The surface this antibody Fv covers is mostly helical. It runs along the target's N-terminal helix, takes in part of a later helix, and extends to a short strand, nearby loops and the serine-rich tail. The target is a bacterial winged helix-turn-helix domain-containing protein.

Target sequence: MLTHIGITAGEIWQYLDQKESATLDELVRNIKKPRELVLMSLGWLSREGHVSVGDEHSNYVARLSSSSHA

Starting design: VH: QVQLQQPGAEVVKPGASVRLSCKASGYTSLIQFINWVKQRPGQGLEWIGNIDLLSGKTNHNEKFKSKATLTADTSSSTAYMQLSSLTSDDSAVYYCARYNFKLIAFDYWGQGTTLTVSS VL: DVQMTQSPASLSVSVGETVTITCRASENIKNRLAWYQQKQGKSPQLLVYAASNLAAGVPSRFSGSGSGTQYSLKINSLQSEDFGSYYCQHGKLSSPTFGSGTKLEIK

Predicted starting complex, target first:
Amino acid sequence: MLTHIGITAGEIWQYLDQKESATLDELVRNIKKPRELVLMSLGWLSREGHVSVGDEHSNYVARLSSSSHA
Amino acid sequence: QVQLQQPGAEVVKPGASVRLSCKASGYTSLIQFINWVKQRPGQGLEWIGNIDLLSGKTNHNEKFKSKATLTADTSSSTAYMQLSSLTSDDSAVYYCARYNFKLIAFDYWGQGTTLTVSS
Amino acid sequence: DVQMTQSPASLSVSVGETVTITCRASENIKNRLAWYQQKQGKSPQLLVYAASNLAAGVPSRFSGSGSGTQYSLKINSLQSEDFGSYYCQHGKLSSPTFGSGTKLEIK
């Protein structure tokens, strides 16, 4: 499970490194991994401060974190 | 504590290949990109490419695509770079460095391997 | 790939002086810019990330600034341990690029 989360998190980061933001639906479609795994990997990325995740009209939007680190 | 261990020196003959290693320890992230950087004597830093230790996915500087092959052994947390068809232009210090996603920067560097290509 | 133009190539300065090193990107890099210090015979070390944030343990006499395509590293009241080479970098995962470097030498 952690290996799968790590691989998926890396793929999400690489996508956002190129695109800067994406909805959950865009991530699932483009990374081609199960939605649950994408959500777990986004949760990990958000906890680590790598991305921010907002809720916009029942669709999560992931963005690269700006460089404000606490 | 994150550490990247590299052998200090390698001496090889022209035309041969060499495989340089970078052993990572103390990692706490699930995303483990290791970058390779070349520095010729008295010259600047030149990015070669990177590899994710977990997935084996790579990114390459196009200049080095035919020269350098990047691999990883996930079980030993070790990145490898093979340099082929060595010439004196390949004599340099080769660093490995960790990509830190929070910082969008290389926050830990190995000590570097000094490669000497000599007849 | 983003080209990073760093200047000056070298500086000869005295302890106590203030130094500014500049880095220009060929396109907007949205503050994804790092600065590294390399002392002679040593590995590079991270000084500044995200254009303006000091890495852990870096003295406050260092500061980074800039946005868009123009970035600077400033060293106030230069100390003897600050001599060496400095590199800027566009911190993109898939294609990071370094500036050509600035050598700080004792006058």
């Amino acid at each position: 499970m952690l290996t799968h989360i790590g691989i998926t998190a890396g793929e999400i980061w690489q996508y956002l490194d190129q695109k800067e933001s994406a909805t959950l639906d865009e991530l699932v479609r483009n990374i081609k991994k199960p939605r649950e795994l994408v959500l777990m990997s986004l949760g990990w990325l958000s906890r680590e401060g790598h991305v921010s995740v907002g809720d916009e009209h029942s669709n999560y939007v992931a963005r690269l974190s700006s460089s404000s680190h606490a | 504590q994150v550490q990247l261990q590299q052998p200090g020196a390698e001496v090889v003959k022209p035309g041969a290949s060499v495989r340089l290693s970078c052993k990572a320890s103390g990692y706490t992230s699930l995303i483990q990109f290791i970058n390779w950087v070349k520095q010729r004597p008295g010259q600047g830093l030149e990015w070669i490419g990177n590899i994710d230790l977990l997935s084996g996915k790579t990114n390459h500087n196009e200049k080095f695509k035919s020269k350098a092959t990047l691999t990883a052994d996930t079980s030993s947390s070790t990145a490898y770079m093979q340099l082929s068809s060595l010439t004196s232009d390949d004599s340099a210090v080769y660093y490995c460095a960790r990509y830190n996603f929070k910082l969008i920067a290389f926050d830990y560097w190995g000590q570097g391997t000094t490669l000497t290509v000599s007849s | 790939d983003v080209q990073m133009t760093q200047s000056p190539a070298s500086l000869s300065v005295s302890v106590g002086e203030t130094v500014t090193i500049t880095c220009r990107a060929s396109e907007n890099i949205k503050n994804r810019l790092a600065w590294y210090q390399q002392k002679q015979g040593k590995s590079p070390q991270l000084l500044v990330y995200a254009a303006s944030n000091l890495a852990a343990g870096v003295p406050s006499r260092f500061s980074g600034s800039g946005s868009g395509t123009q970035y600077s590293l400033k060293i106030n009241s230069l100390q003897s341990e600050d001599f060496g080479s400095y590199y800027c970098q566009h911190g993109k995962l898939s294609s990071p690029t370094f500036g050509s470097g600035t050598k700080l030498e004792i006058k």

HC and LC mark the binder's heavy and light chains, and residues without either label belong to the target. Numbering is sequential along each chain and follows no antibody scheme. All structures and changes in binding are computed, not measured. Each candidate is made from the current lead, the best design so far, and compared with it.

What is the predicted binding consequence of HC Ile31 to Val?

Result: Decline. In CDR-H1, the isoleucine rests against Ala9, Gly10 and Trp44, while the valine candidate cannot be placed reliably on the target. Losing a methyl group may loosen the fit in this setting, but without a dependable structure that is only a guess.

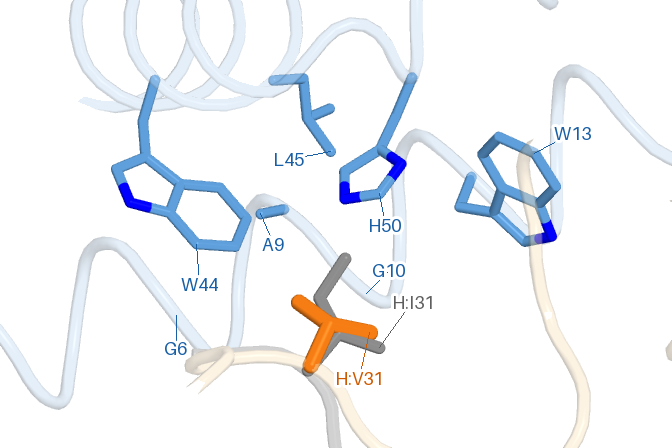
HC Ile31 to Val near Ala9, Gly10 and Trp44, with the old side chain gray, the new one orange and target residues blue. These views use one predicted model apiece and draw its polar contacts as dashes; a bond that most other predictions lack is treated as absent in the text.

How is a candidate with HC Ser29 to Phe, HC Leu30 to Pro, HC Ser55 to Thr and HC Asn100 to Gln predicted to bind?

Result: More weakly than the current lead. In CDR-H1, HC Ser29 grazes Trp44, and HC Leu30 lies against Leu2, Ile5, Gly6 and Trp44. HC Ser55 in CDR-H2 touches Ile7, while HC Asn100 in CDR-H3 has no lasting contact. The candidate's position on the target is uncertain. Proline could remove hydrophobic contact and distort the loop, but no single substitution can be blamed.

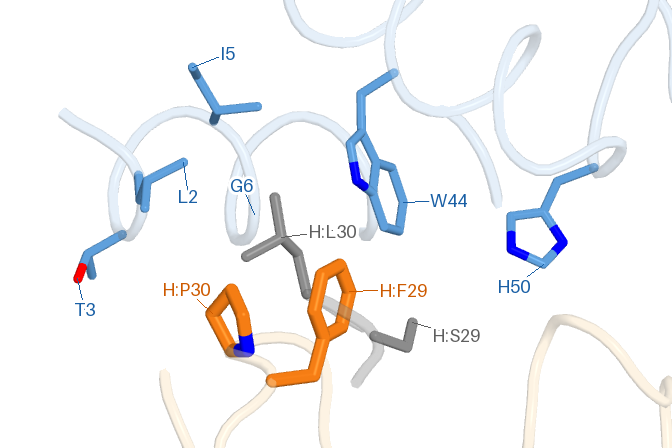
HC Leu30 to Pro and HC Ser29 to Phe, with Leu2, Ile5, Gly6 and Trp44.

What is the verdict on LC Arg32 to Met: tighter, looser or the same predicted binding?

Result: Looser. This CDR-L1 arginine only brushes Asp17 and Leu64, yet methionine leaves the model unsure how the proteins meet. Methionine is long but neutral, so a positive charge near Asp17 may matter more than the light contact suggests.

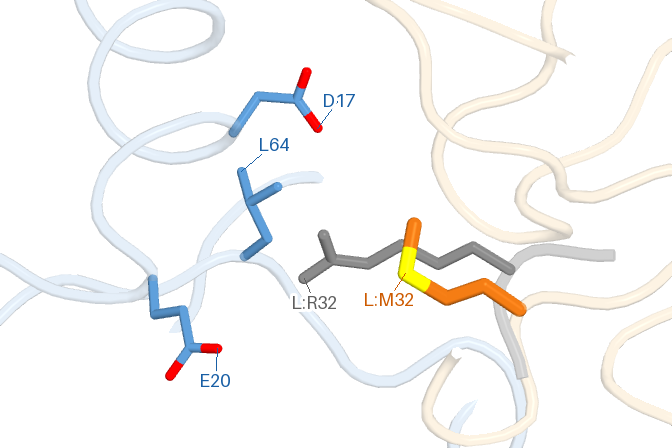
LC Arg32 to Met, with Asp17, Glu20 and Leu64.

Does HC Ile104 to His make the binder stick better in the model?

Result: Yes, predicted binding improves greatly. Both side chains sit against Trp13 from CDR-H3, and HC Leu54 loses its contact with Thr3, so the contacts do not explain the gain. A compact, polar ring may suit the space beside the tryptophan better than a branched hydrocarbon. This candidate becomes the current lead.

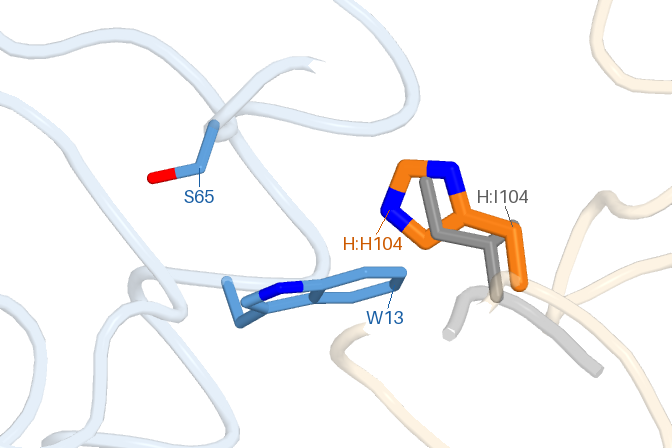
HC Ile104 to His, with Trp13 and Ser65.

What is the predicted consequence of HC His104 to Trp?

Result: A large decline. The tryptophan keeps the Trp13 contact, reaches Leu64 and hydrogen-bonds to the Ser65 backbone. Elsewhere, LC Arg32 switches its salt bridge from Asp17 to Glu20, and HC Lys57 loses its bridge to Glu11. LC Leu93 moves from Gln14 toward Asp17, to which LC Ser94 gains a hydrogen bond. The larger ring probably shifts the interface, so extra local contact need not mean a better fit.

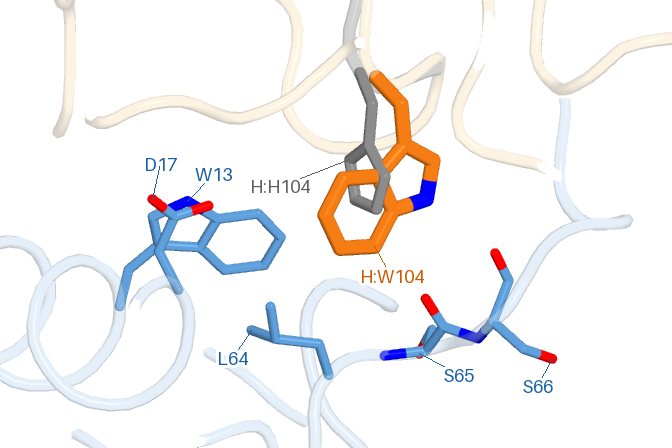
HC His104 to Trp, with Trp13, Leu64 and Ser65.

How does the modelled binding of HC Tyr99 to Glu compare with the current lead?

Result: It is much weaker. Either residue touches Trp13 from CDR-H3, and in the candidate HC Lys102 even gains a salt bridge to Glu48 and a backbone hydrogen bond to Ser68. A likely cost is replacing an aromatic ring with a carboxylate, which is hard to strip of water beside a tryptophan.

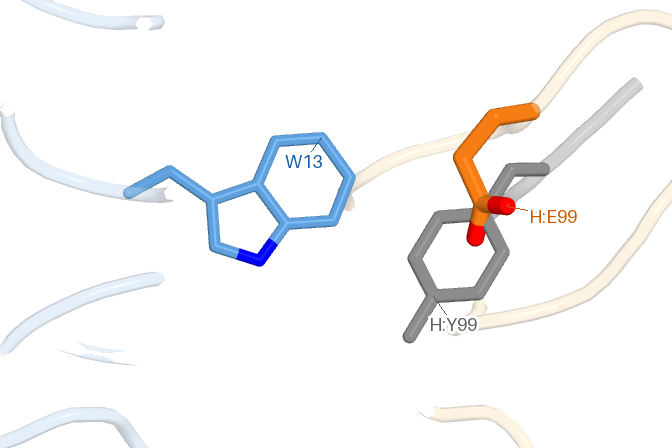
HC Tyr99 to Glu beside Trp13.

Is predicted binding tighter, looser or the same with HC Phe33 to Trp, HC Leu54 to Phe, HC Asn59 to Asp and LC Ala50 to Gly?

Result: Far looser. In the lead, HC Phe33 of CDR-H1 lies on Gln14. From CDR-H2, HC Leu54 covers Gly6 and Ile7, and HC Asn59 hydrogen-bonds to Gln14. LC Ala50 in CDR-L2 skims Ser67. No trustworthy arrangement emerges for the candidate. Bulkier side chains may crowd the helix, though their effects cannot be separated from the rest.

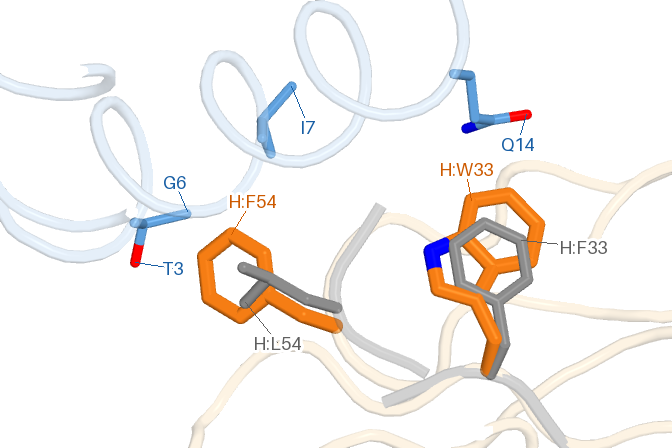
HC Leu54 to Phe and HC Phe33 to Trp, overlaid on the earlier design's pose, with Gly6, Ile7 and Gln14.

Is LC Leu93 to Ile expected to strengthen binding?

Result: No, predicted binding is much worse. In CDR-L3, both residues touch Trp13 and Gln14 and make a backbone hydrogen bond to Asp17, and isoleucine also presses against Asp17. These contacts do not account for the loss. Isoleucine branches closer to the backbone, which may strain the loop or its fit.

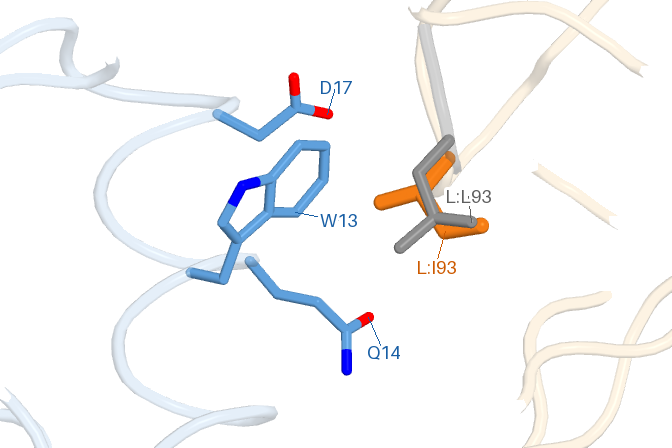
LC Leu93 to Ile, with Trp13, Gln14 and Asp17.

What is the predicted consequence of combining HC Leu30 to Met, HC Tyr99 to Asn, HC Leu103 to Pro and LC Arg32 to Asp?

Result: A steep decline. In the lead, HC Leu30 meets Leu2, Gly6 and Trp44, HC Tyr99 meets Trp13, and HC Leu103 in CDR-H3 meets Ala70. LC Arg32 forms a salt bridge with Asp17. The candidate has no well-defined binding mode. Placing aspartate opposite Asp17 should be repulsive, but any of the substitutions could contribute.

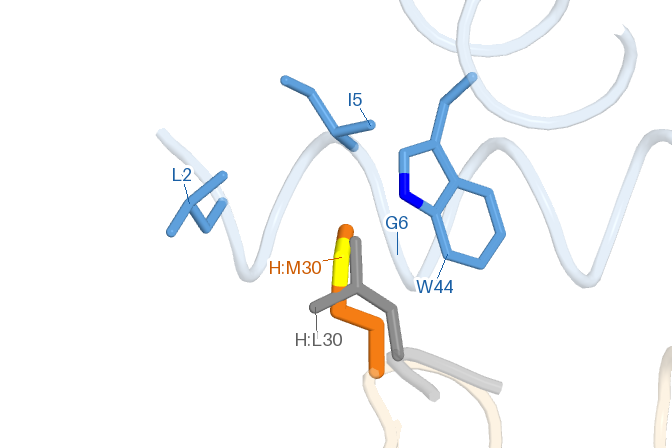
HC Leu30 to Met, with Leu2, Gly6 and Trp44.

How is the candidate with LC Arg32 to Thr predicted to bind?

Result: Much more weakly than the current lead. Threonine is short and neutral, so it cannot replace the salt bridge to Asp17, and the modelled complex becomes uncertain. Together with methionine, this suggests that the position needs its positive charge.

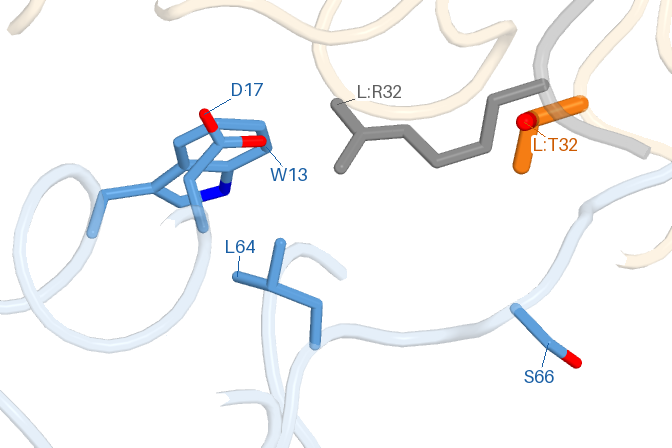
LC Arg32 to Thr, with Trp13, Asp17 and Leu64.

What is the computed verdict on HC Ser29 to Phe, HC Leu30 to Thr, HC Ile31 to Val and HC Lys102 to Pro?

Result: Far looser. The original CDR-H1 residues gather around Trp44, while HC Lys102 in CDR-H3 lies against His50 and makes a backbone hydrogen bond to Ser67. The model cannot settle on a placement for the candidate. Proline lacks a backbone NH and threonine offers less nonpolar surface than leucine, but neither effect is isolated.

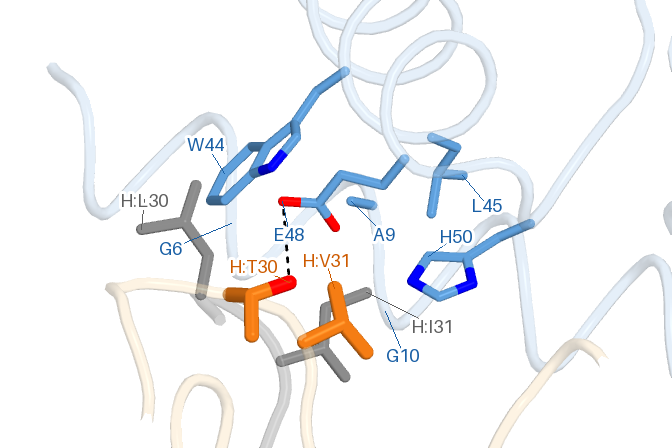
HC Ile31 to Val and HC Leu30 to Thr, with Gly6, Ala9, Gly10 and Trp44.

Would HC Leu30 to Arg help the binder hold the target?

Result: No, it worsens predicted binding. Leucine covers Leu2, Gly6 and Trp44, whereas arginine finds no stable partner, and neighbouring HC Ile31 loses touch with Gly10. This nonpolar patch apparently has little to offer a long, charged side chain.

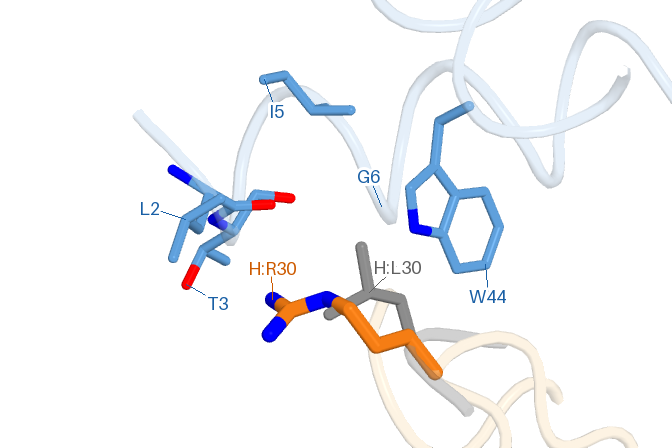
HC Leu30 to Arg, with Leu2, Gly6 and Trp44.

What does LC Leu93 to Glu do to predicted binding?

Result: It causes a large decline. Leucine sits against Trp13 and Gln14, but the glutamate candidate cannot be positioned with any certainty. A negative charge beside Trp13 and Asp17 is probably unwelcome. Since isoleucine also fares badly, shape seems to matter here as well as hydrophobicity.

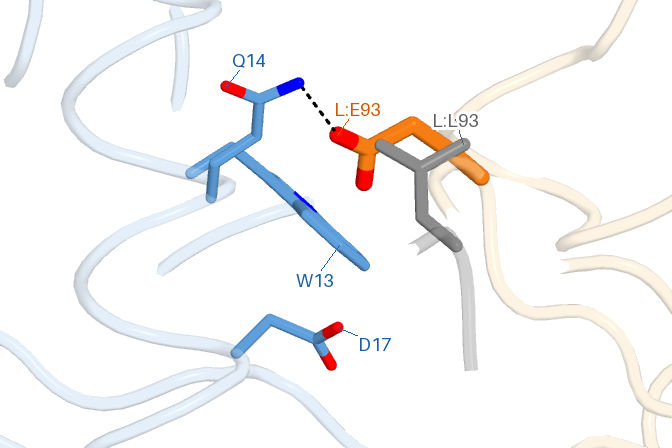
LC Leu93 to Glu, with Trp13, Gln14 and Asp17.

How does the candidate with HC Phe101 to Leu bind in the model?

Result: More tightly than the current lead, which it replaces. Leucine keeps this CDR-H3 position's contacts with Trp13 and His50. HC His104 now reaches Leu64, although HC Lys57 loses its salt bridge to Glu11. The smaller side chain may let the loop settle closer to the target.

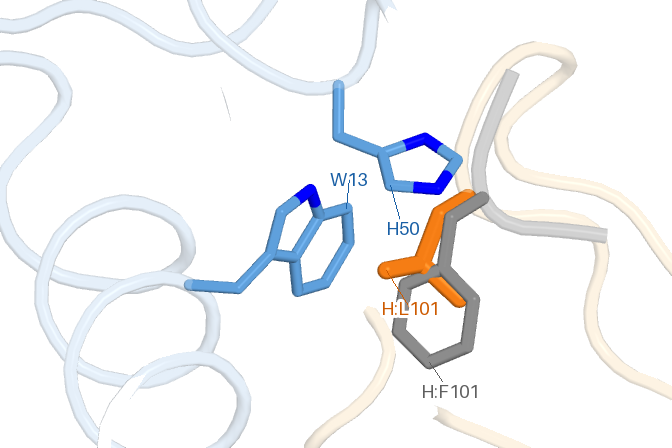
HC Phe101 to Leu, with Trp13 and His50.

Does HC Phe33 to Asn give tighter, looser or the same predicted binding?

Result: Much looser. The phenyl ring lies on Gln14, while asparagine makes no persistent contact. HC Lys57 picks up Gln14, but LC Ser94 loses a backbone hydrogen bond to Asp17. Although glutamine is polar, it appears better served here by a broad ring than by a short amide.

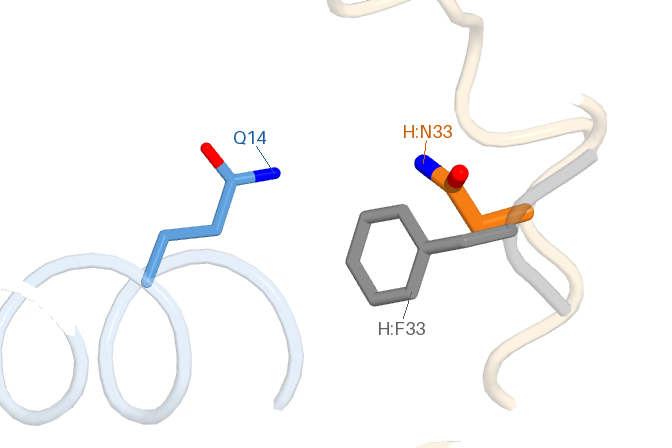
HC Phe33 to Asn beside Gln14.

Do HC Ile31 to Val, HC Asp52 to Phe, HC Phe106 to Trp and LC Tyr49 to Thr together make the binder stick better?

Result: Yes, predicted binding improves, and all are carried into the new lead. HC Val31 retains the contacts with Ala9, Gly10 and Trp44. In CDR-H2, HC Asp52 only skims Gly10, whereas phenylalanine covers Ile7 and Gly10. HC position 106 in CDR-H3 has no regular contact either way. The LC framework substitution gives up a contact with His69, and LC Ser94 gains a hydrogen bond to Asp17.

A ring over the flat patch left by glycine is a plausible source of the gain, but it is not tested alone. Valine fares worse by itself in the starting design, so its effect may depend on context, or the other substitutions may outweigh it.

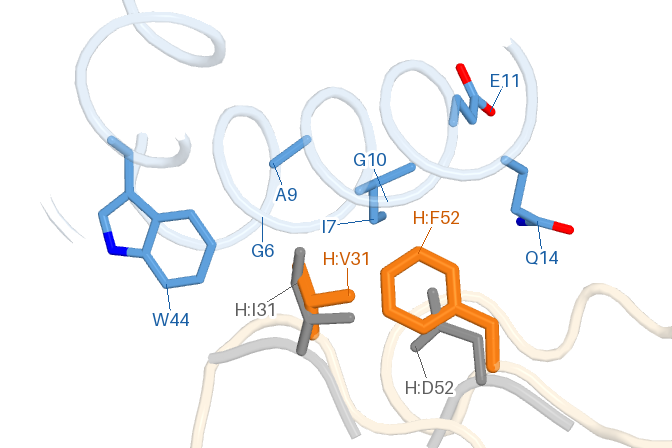
HC Ile31 to Val and HC Asp52 to Phe, with Ile7, Ala9, Gly10 and Trp44.

What is the predicted consequence of HC Phe33 to Ala?

Result: Decline. Alanine no longer reaches Gln14, and HC Phe52 loses Ile7 and Gly10. LC Arg32 also drops a hydrogen bond to the Asp17 backbone, while LC Ala50 gains contact with Ser67. As with asparagine, missing bulk is the likely cause, and the ring may also support HC Phe52.

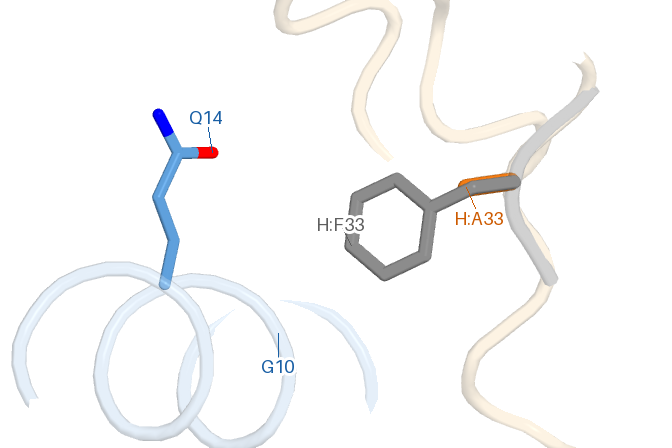
HC Phe33 to Ala, with Gly10 and Gln14.

How does LC Asn53 to Phe compare with the current lead in predicted binding?

Result: It binds about the same, and the lead is unchanged. This CDR-L2 position trades contact with His69 for contact with Ser68. The tail is probably flexible enough that a ring gains little there.

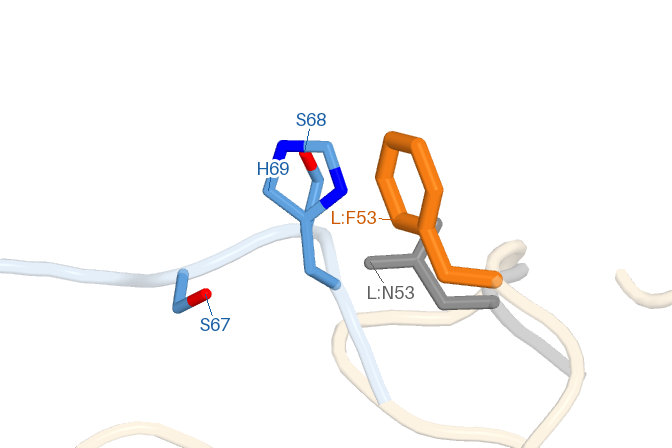
LC Asn53 to Phe, with Ser67, Ser68 and His69.

The best design overall carries HC Val31, HC Phe52, HC Leu101, HC His104, HC Trp106 and LC Thr49. It is predicted to bind far better than the starting design, through a confidently modelled interface.

Final design: VH: QVQLQQPGAEVVKPGASVRLSCKASGYTSLVQFINWVKQRPGQGLEWIGNIFLLSGKTNHNEKFKSKATLTADTSSSTAYMQLSSLTSDDSAVYYCARYNLKLHAWDYWGQGTTLTVSS VL: DVQMTQSPASLSVSVGETVTITCRASENIKNRLAWYQQKQGKSPQLLVTAASNLAAGVPSRFSGSGSGTQYSLKINSLQSEDFGSYYCQHGKLSSPTFGSGTKLEIK

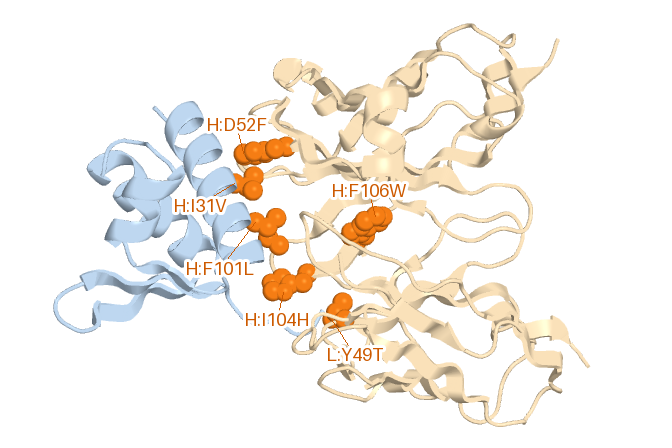
The whole final complex, with the target pale blue, the binder pale orange and side chains that differ from the start as orange spheres.

The predictions favor nonpolar cover along the N-terminal helix and Trp44. HC Leu30 and HC Val31 meet Trp44 and the small residues Gly6, Ala9 and Gly10, while HC Phe52 and HC Leu54 cover Ile7. Gln14 is best served by the ring of HC Phe33, with a hydrogen bond from HC Asn59.

Around Trp13, they favor carefully sized side chains: an aromatic at HC 99, leucine at HC 101 and LC 93, and histidine at HC 104, which in the final model also reaches Leu64 and the Ser65 backbone. The acidic edge suits positive and polar partners, with LC Arg32 at Asp17, LC Lys30 at Glu20 and CDR-L3 hydrogen bonds to Asp17 and Gln18.

The predictions disfavor acidic side chains beside Trp13, arginine at HC 30, small residues at HC 33 and loss of the charge at LC 32. Tryptophan at HC 104 and isoleucine at LC 93 also fare poorly despite their added contacts, so fit appears to matter more than contact alone.